# A minibinder and its interface with a DUF1877 protein

The target is a DUF1877 domain-containing protein from Actinomycetes.

Target sequence: MSSIITFFVAADDDSAAALAEGGPGEDLPSAGYGNFDVWTALAEWESLATDRSLMEIEEAGGAGVVSEGDDPVVLAFPASLTRALSTSDGPALELLAEQWIALRAEEDEDIDEELANDLLTDIAGLARTAVTAESALYVWVC

Starting binder sequence: SMSILQRYRLKFLSERYPRLEASLQNTIDKVKSEGATKENLGEIGRLKQRMAETKELYKKVYNS

Computed backbone of the complex, before any changes:
């Protein structure tokens, strides 16, 4: 079964959680993608973007669940990751994508380079929107 | 009862370990067939470290 992954900006955890059943609507800044392990990816992106140990991040619990259910589930981006993405320029995002692809390859998974770059570029745009709006970044997984 | 986060963490850690093990075996096979390089010996070290860390994290999450 294919999952739908939608990254979106919302004012706070309560607002984001309210969208769990139906997902973010057209009136919210968002970007949608096909299925992948976004739980692991959030920790990997934080590790790479903030130069912190993946083990340290994962031992701390990873991304927070803000929804009450788990299908669909809404996860909150760590604030440190949102801030790091919001200040990343093109070369920084290309490097992040390259590093993420290499990390996934260690788990014998190939990520398409164009997809990785598009995804992180879209997420960085949403992160900038979130910071500008004094809001936060979330992901809806169906 | 196990939380949503705990269930997903255990699932993904249990899937990660055998994937790392496969990658380690593939790299070891390359060393045997093509010879050792700084790159592939470094990769072996990284994979072994990641496997140990994955096993320890699984235990911590399971017992939480």
């Amino acid at each position: 079964m294919s999952s739908i992954i939608t990254f979106f900006v919302a004012a706070d955890d309560d607002s984001a959680a309210a969208l769990a059943e139906g997902g973010p609507g057209e009136d919210l800044p968002s970007a949608g993608y096909g299925n992948f392990d976004v739980w692991t990816a959030l920790a990997e992106w934080e590790s790479l973007a903030t130069d912190r140990s993946l083990m340290e991040i994962e031992e701390a619990g990873g991304a927070g669940v803000v929804s009450e259910g788990d299908d669909p589930v809404v996860l909150a981006f760590p604030a440190s990751l949102t801030r790091a993405l919001s200040t990343s320029d093109g070369p920084a995002l290309e490097l992040l994508a390259e590093q993420w692809i290499a990390l996934r390859a260690e788990e014998d998974e190939d990520i398409d380079e164009e997809l990785a770059n598009d995804l992180l570029t879209d997420i960085a745009g949403l992160a900038r929107t979130a910071v500008t709006a004094e809001s936060a970044l979330y992901v809806w997984v169906c | 009862s196990m939380s949503i986060l705990q269930r997903y963490r255990l699932k993904f850690l249990s899937e990660r370990y055998p994937r790392l093990e496969a990658s380690l075996q593939n790299t070891i096979d390359k060393v045997k067939s093509e010879g050792a390089t700084k790159e592939n010996l470094g990769e072996i070290g990284r994979l072994k470290q990641r496997m140990a860390e994955t096993k320890e994290l699984y235990k911590k999450v399971y017992n939480s």

All structures and binding outcomes here are computed predictions rather than measurements.

## Around target W39 and the E106–D108 stretch

The first design makes two replacements in the binder, R9K and T54I. R9, on helix 1, touches target G61 and hydrogen-bonds to the backbone of target E58; T54, on helix 2, has no steady contact. Predicted binding is reduced, with no reliable placement of the binder to show why. The starting sequence remains the baseline.

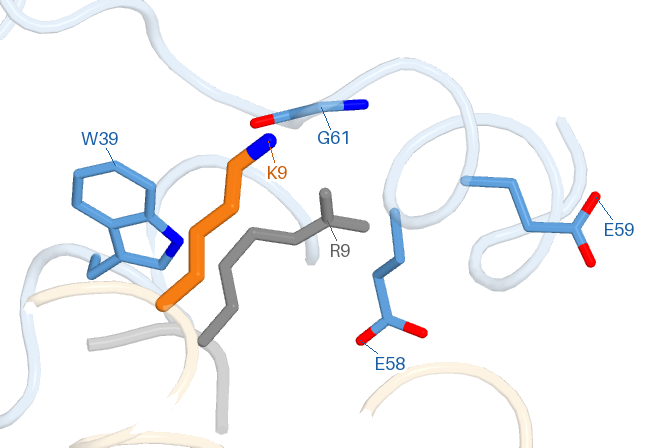
R9K near target W39, E58, E59 and G61, with the old side chain gray, the new one orange and target residues blue. In every panel, a dashed line is a polar contact in that particular model; some don't hold up in repeat predictions, and the text doesn't count them.

E43K changes a helix 2 glutamate that has no steady partner. The replacement is computed to be favorable and joins the baseline. K43 lies against target E106 and forms a salt bridge with target D108. Removing a negative charge beside this acidic stretch probably helps.

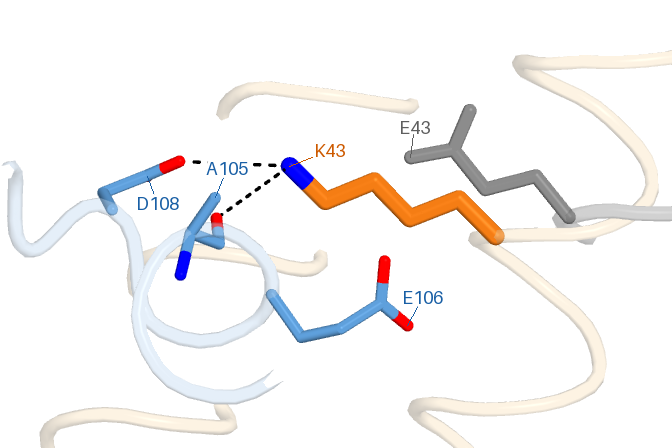
E43K beside target A105, E106 and D108.

The next design pairs R9K with K43E. R9 contacts target W39, G61 and the E58 backbone, while K43 meets target E106 and D108. The modelled interaction gets far weaker, and both are dropped. No dependable pose emerges, though returning an acid to acidic surroundings plausibly contributes.

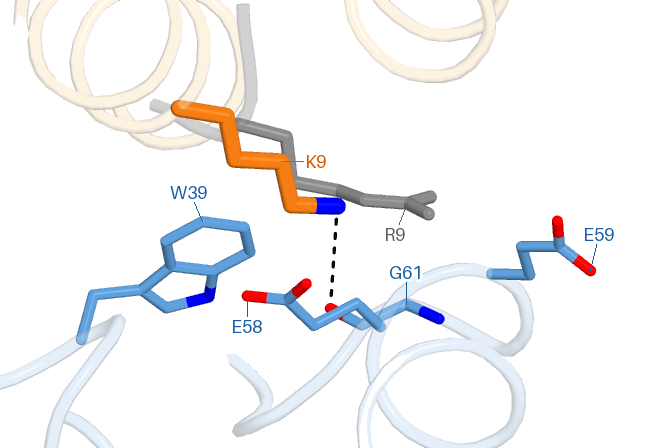
R9K with target W39, E58, E59 and G61.

F12V shrinks a helix 1 side chain resting on target D37 and W39. It comes out ahead in the prediction and is kept. V12 retains the W39 contact, and binder R50 gains a salt bridge to target E58. The phenyl ring may be bulkier than this spot comfortably allows.

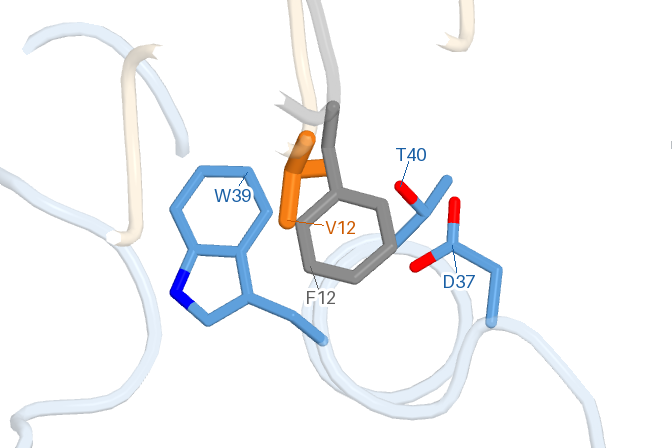
F12V near target D37, W39 and T40.

L20Y alters the helix 1 leucine against target E107, while K43E alters the partner of target E106 and D108. Predicted binding is much weaker, so the baseline stands. The binder cannot be placed with confidence. Charge repulsion at position 43 is again a suspect, but the tyrosine's share is unknown.

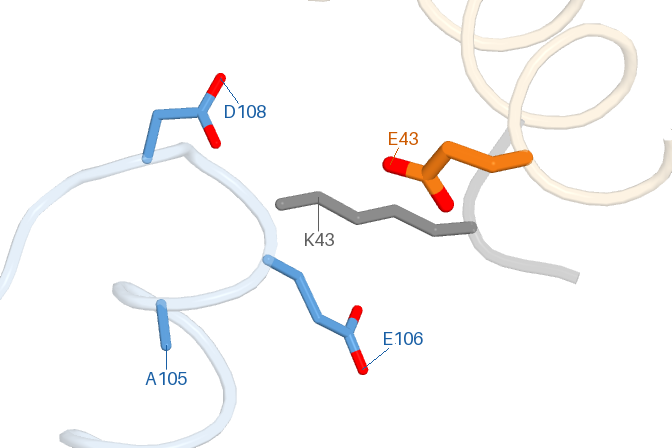
K43E beside target A105, E106 and D108.

L5G and S23A both sit on helix 1. L5 touches target V65; S23 touches target E107 and hydrogen-bonds to target D108 and the E106 backbone. Predicted binding is improved, and both carry forward. G5 only grazes V65, while A23 rests against E107 and D108 without those hydrogen bonds. The contacts do not explain the gain.

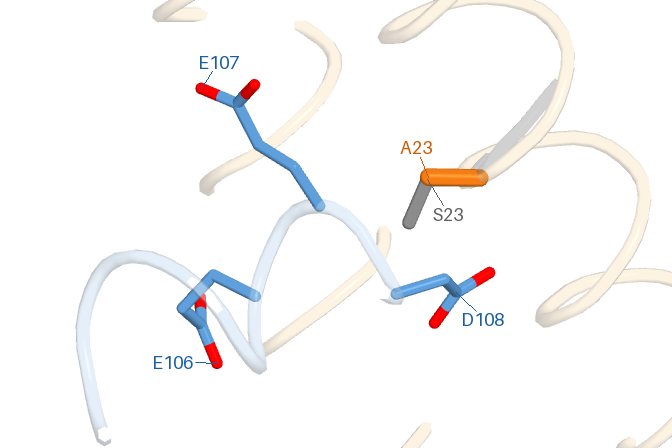
S23A with target E106, E107 and D108.

## The target's V65–L75 region

Y8R replaces a helix 1 tyrosine nestled among target W39, V65, D70, V73 and L75. It is computed to be strongly unfavorable, and Y8 stays. Of those partners, arginine retains W39 and V73. This largely hydrophobic patch probably suits a broad aromatic ring better than a flexible, charged chain.

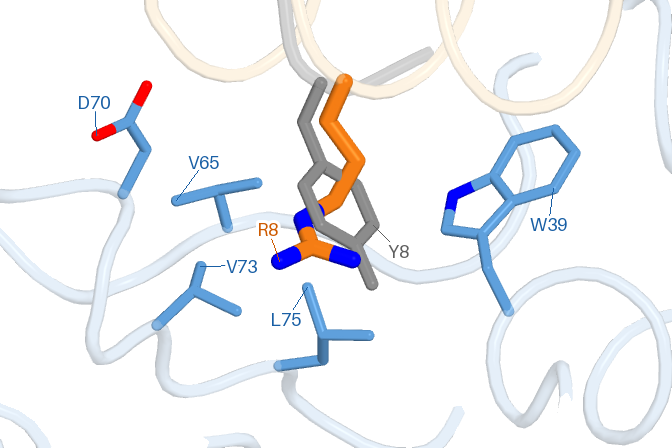
Y8R among target W39, V65, D70, V73 and L75.

I4E comes with R46L. I4, early in helix 1, lies along target E68, G69 and D70; R46, on helix 2, forms a salt bridge with target E106. The design comes out behind in the prediction and is set aside. E4 touches E68 but brings its negative charge near D70, and L46 touches E106 without pairing charges. Binder R50 also loses its bridge to target E58. Either replacement could be costly on so acidic a surface.

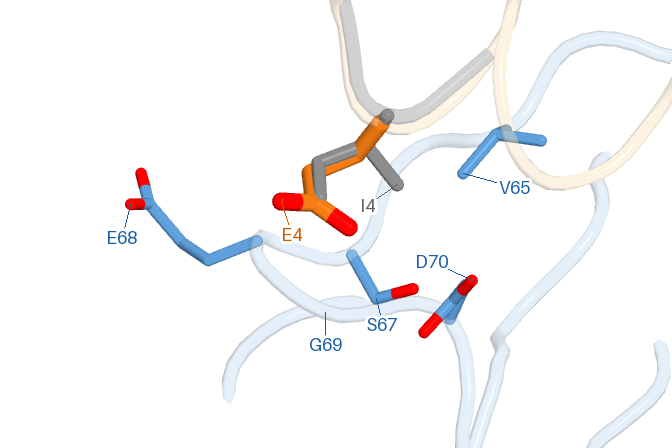
I4E near target V65, S67, E68, G69 and D70.

Another design combines Y8V, in the patch around target W39 and V73, with L20Y, against target E107. The modelled interaction gets weaker, and neither is retained. Y20 still meets E107, whereas V8 keeps target W39 and V65 but loses D70, V73 and L75. Valine may be too short to cover the patch, although its effect is not isolated.

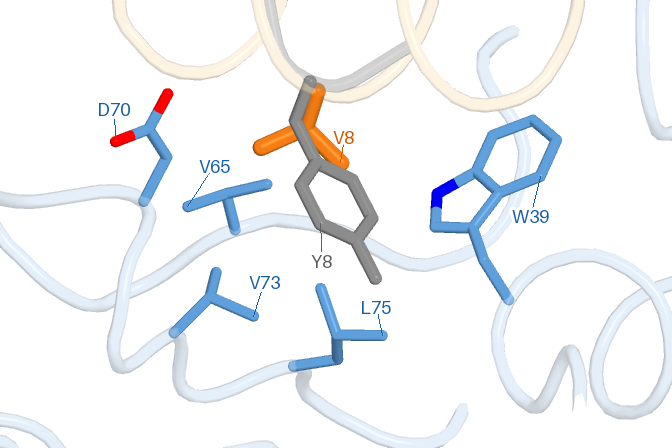
Y8V among target W39, V65, D70, V73 and L75.

## Binder helix 2 and the target's L54–E59 segment

K43R and R50Y change the lysine at target E106 and D108 and an arginine that touches target L54 and bridges to target E58. Predicted binding is essentially unchanged, as is the baseline. R43 reproduces the lysine's contacts, while Y50 keeps L54 without the salt bridge, suggesting that this bridge is dispensable.

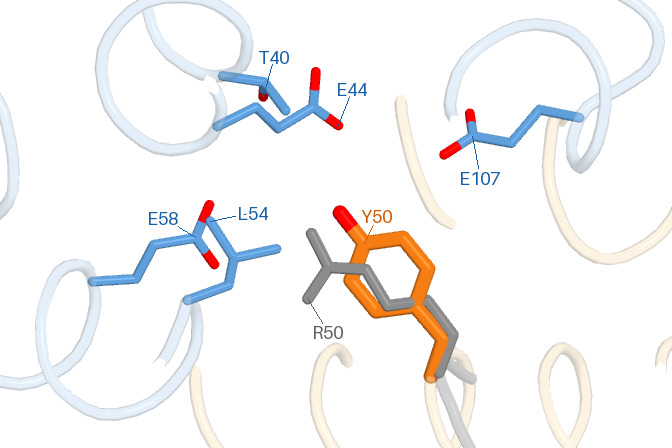
R50Y near target T40, E44, L54, E58 and E107.

The same binder residues, with the same partners, now receive K43H and R50Y. This design comes out about level in the prediction, so K43 and R50 remain. H43 touches target E106 and hydrogen-bonds to its backbone, and Y50 reaches target L54 and M55. In this combination, a salt bridge to target D108 appears unnecessary.

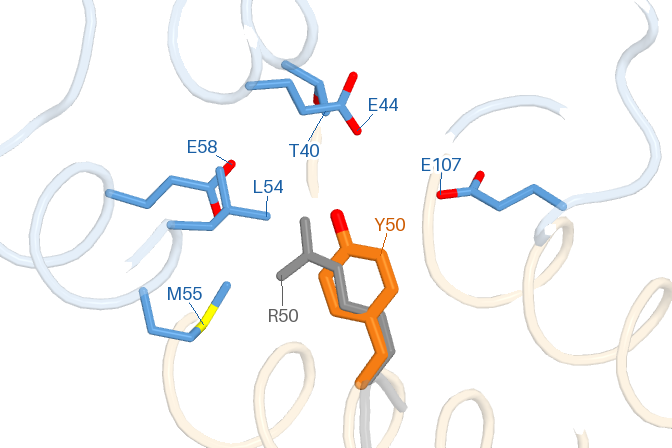
R50Y near target T40, E44, L54, M55, E58 and E107.

L47M changes a leucine that just brushes target E106, and L57Y one that rests on target E58 and E59. Predicted binding is greatly reduced, and both leucines stay. M47 remains marginal, while Y57 adds target M55 to its partners. The contacts offer no clear cause; touching more of the target need not be an advantage.

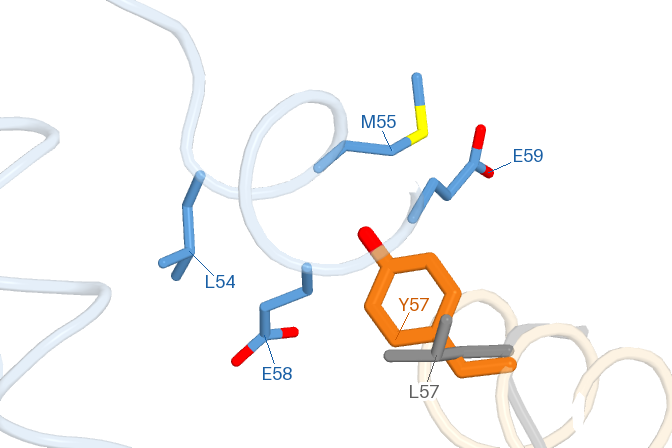
L57Y beside target L54, M55, E58 and E59.

## Along binder helix 1

R9K is now paired with A23S. R9 lies against target W39 and G61, and A23 against target E107 and D108. The pair is computed to be roughly neutral and is not adopted. K9 keeps W39 and hydrogen-bonds to the G61 backbone, S23 recovers its hydrogen bonds, and binder K60 loses its salt bridge to target E59. Lysine at position 9 thus seems tolerable in this setting.

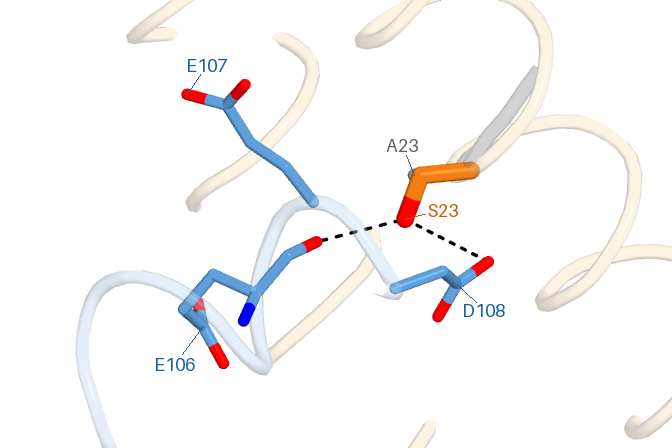
A23S with target E106, E107 and D108.

A22R lengthens a residue at the very edge of contact with target D108. The modelled interaction stays about the same, and A22 is retained. Arginine also scarcely reaches D108, so its charge probably has little to act on.

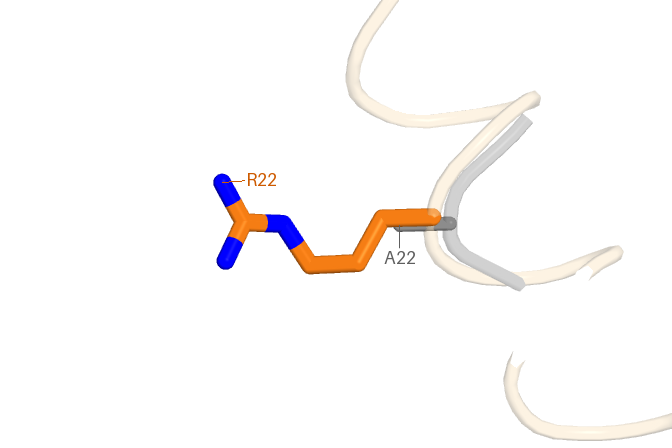
A22R, with no target residue near enough to be drawn.

L13F on helix 1 and E56I on helix 2 replace residues without steady target contacts. Predicted binding is stronger, and both enter the baseline. F13 meets target W39, while I56 and neighboring binder L57 settle against target M55. Added hydrophobic contact is the likely reason, though the credit cannot be divided between the replacements.

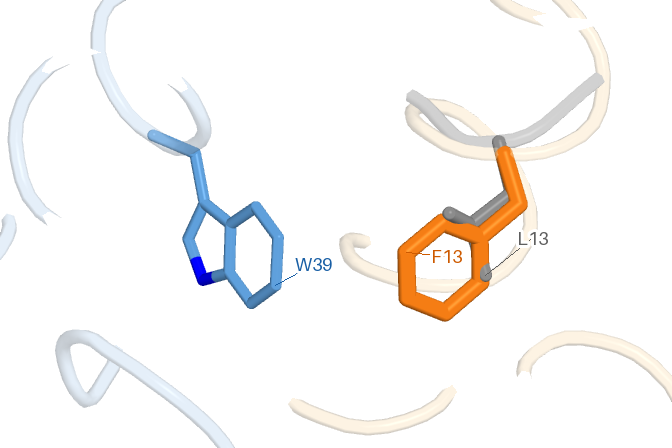
L13F beside target W39.

I4T changes the isoleucine against target V65, G69 and D70, and V12E the valine against target W39. Predicted binding is about the same, so neither carries forward. T4 stays along the loop and hydrogen-bonds to the backbone of target E68. E12 keeps W39 but sits near the like charge of target D37. The effects may be small, or they may cancel.

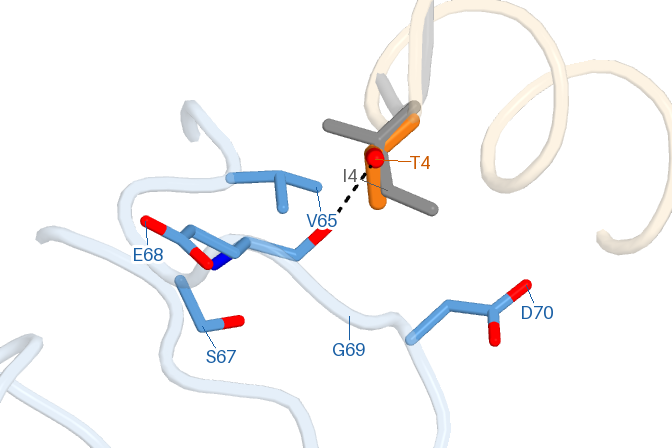
I4T near target V65, S67, E68, G69 and D70.

## Facing target E107 and D108

L20T puts a short polar residue in place of the leucine against target E107. The design comes out far behind in the prediction, and L20 stays. T20 hydrogen-bonds to E107, but the binder shifts: its R7 bonds to the backbone of target S67, E68 and G69, its I4 leaves target G69 and D70, and its Y8 leaves target V65. Leucine's nonpolar bulk may help seat the whole helix.

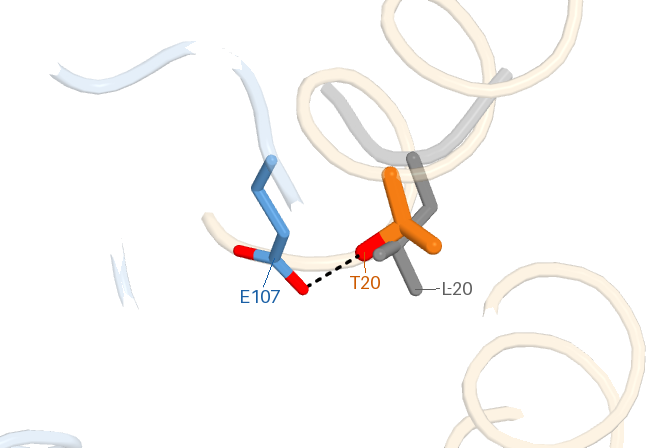
L20T beside target E107.

N26H and I56M alter a helix 1 asparagine hydrogen-bonded to target D108 and the isoleucine against target M55. The modelled interaction gets much weaker, and neither is kept. H26 preserves the hydrogen bond, but M56 has no steady contact, and the binder shifts with the same changes at I4, R7 and Y8 as under L20T. Losing the M55 contact or accommodating the histidine ring could be responsible.

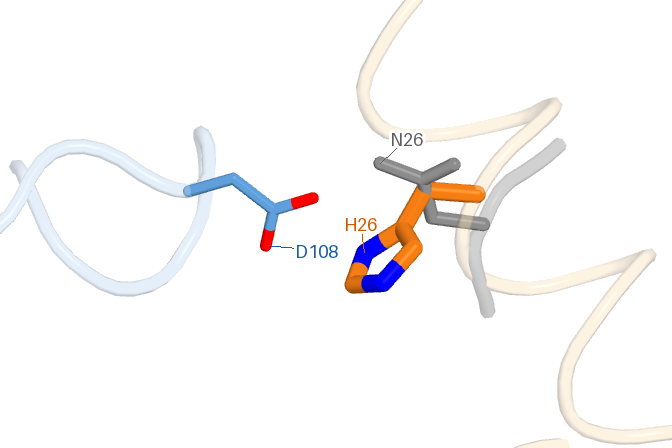
N26H beside target D108.

## The interface as a whole

The best design carries L5G, F12V, L13F, S23A, E43K and E56I, and its predicted binding is far stronger than that of the starting binder.

Final binder sequence: SMSIGQRYRLKVFSERYPRLEAALQNTIDKVKSEGATKENLGKIGRLKQRMAETKILYKKVYNS

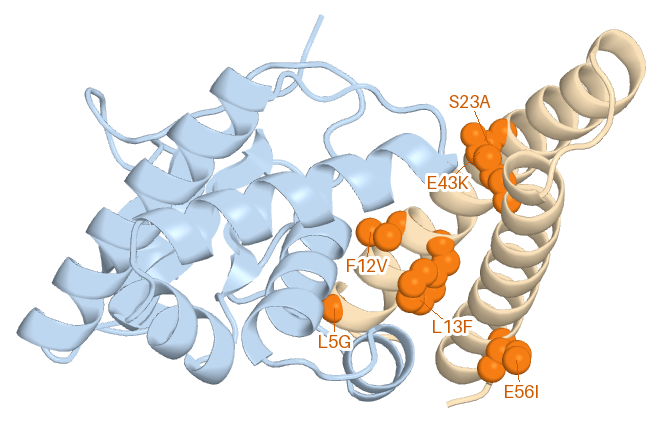
The final complex, with the target pale blue, the binder pale orange and side chains that differ from the start as orange spheres.

The predictions favor hydrophobic cover around target W39: an aromatic Y8 that also reaches target V65, V73 and L75, and a residue smaller than phenylalanine at binder position 12. They also favor F13 and I56, assessed together, against target W39 and M55, and leucine at position 20 against target E107. G5 and A23 are likewise favored as a pair.

Around these contacts, binder R16, R19, K43, R46, R50 and K60 pair with the target's acids, although not every salt bridge appears essential. Lysine suits position 43, and arginine or histidine does about as well alongside R50Y.

The predictions argue against glutamate at binder position 43, arginine at 8 and threonine at 20. The pairs I4E with R46L, Y8V with L20Y, L47M with L57Y, and N26H with I56M are also computed to be unfavorable, without showing which member is responsible.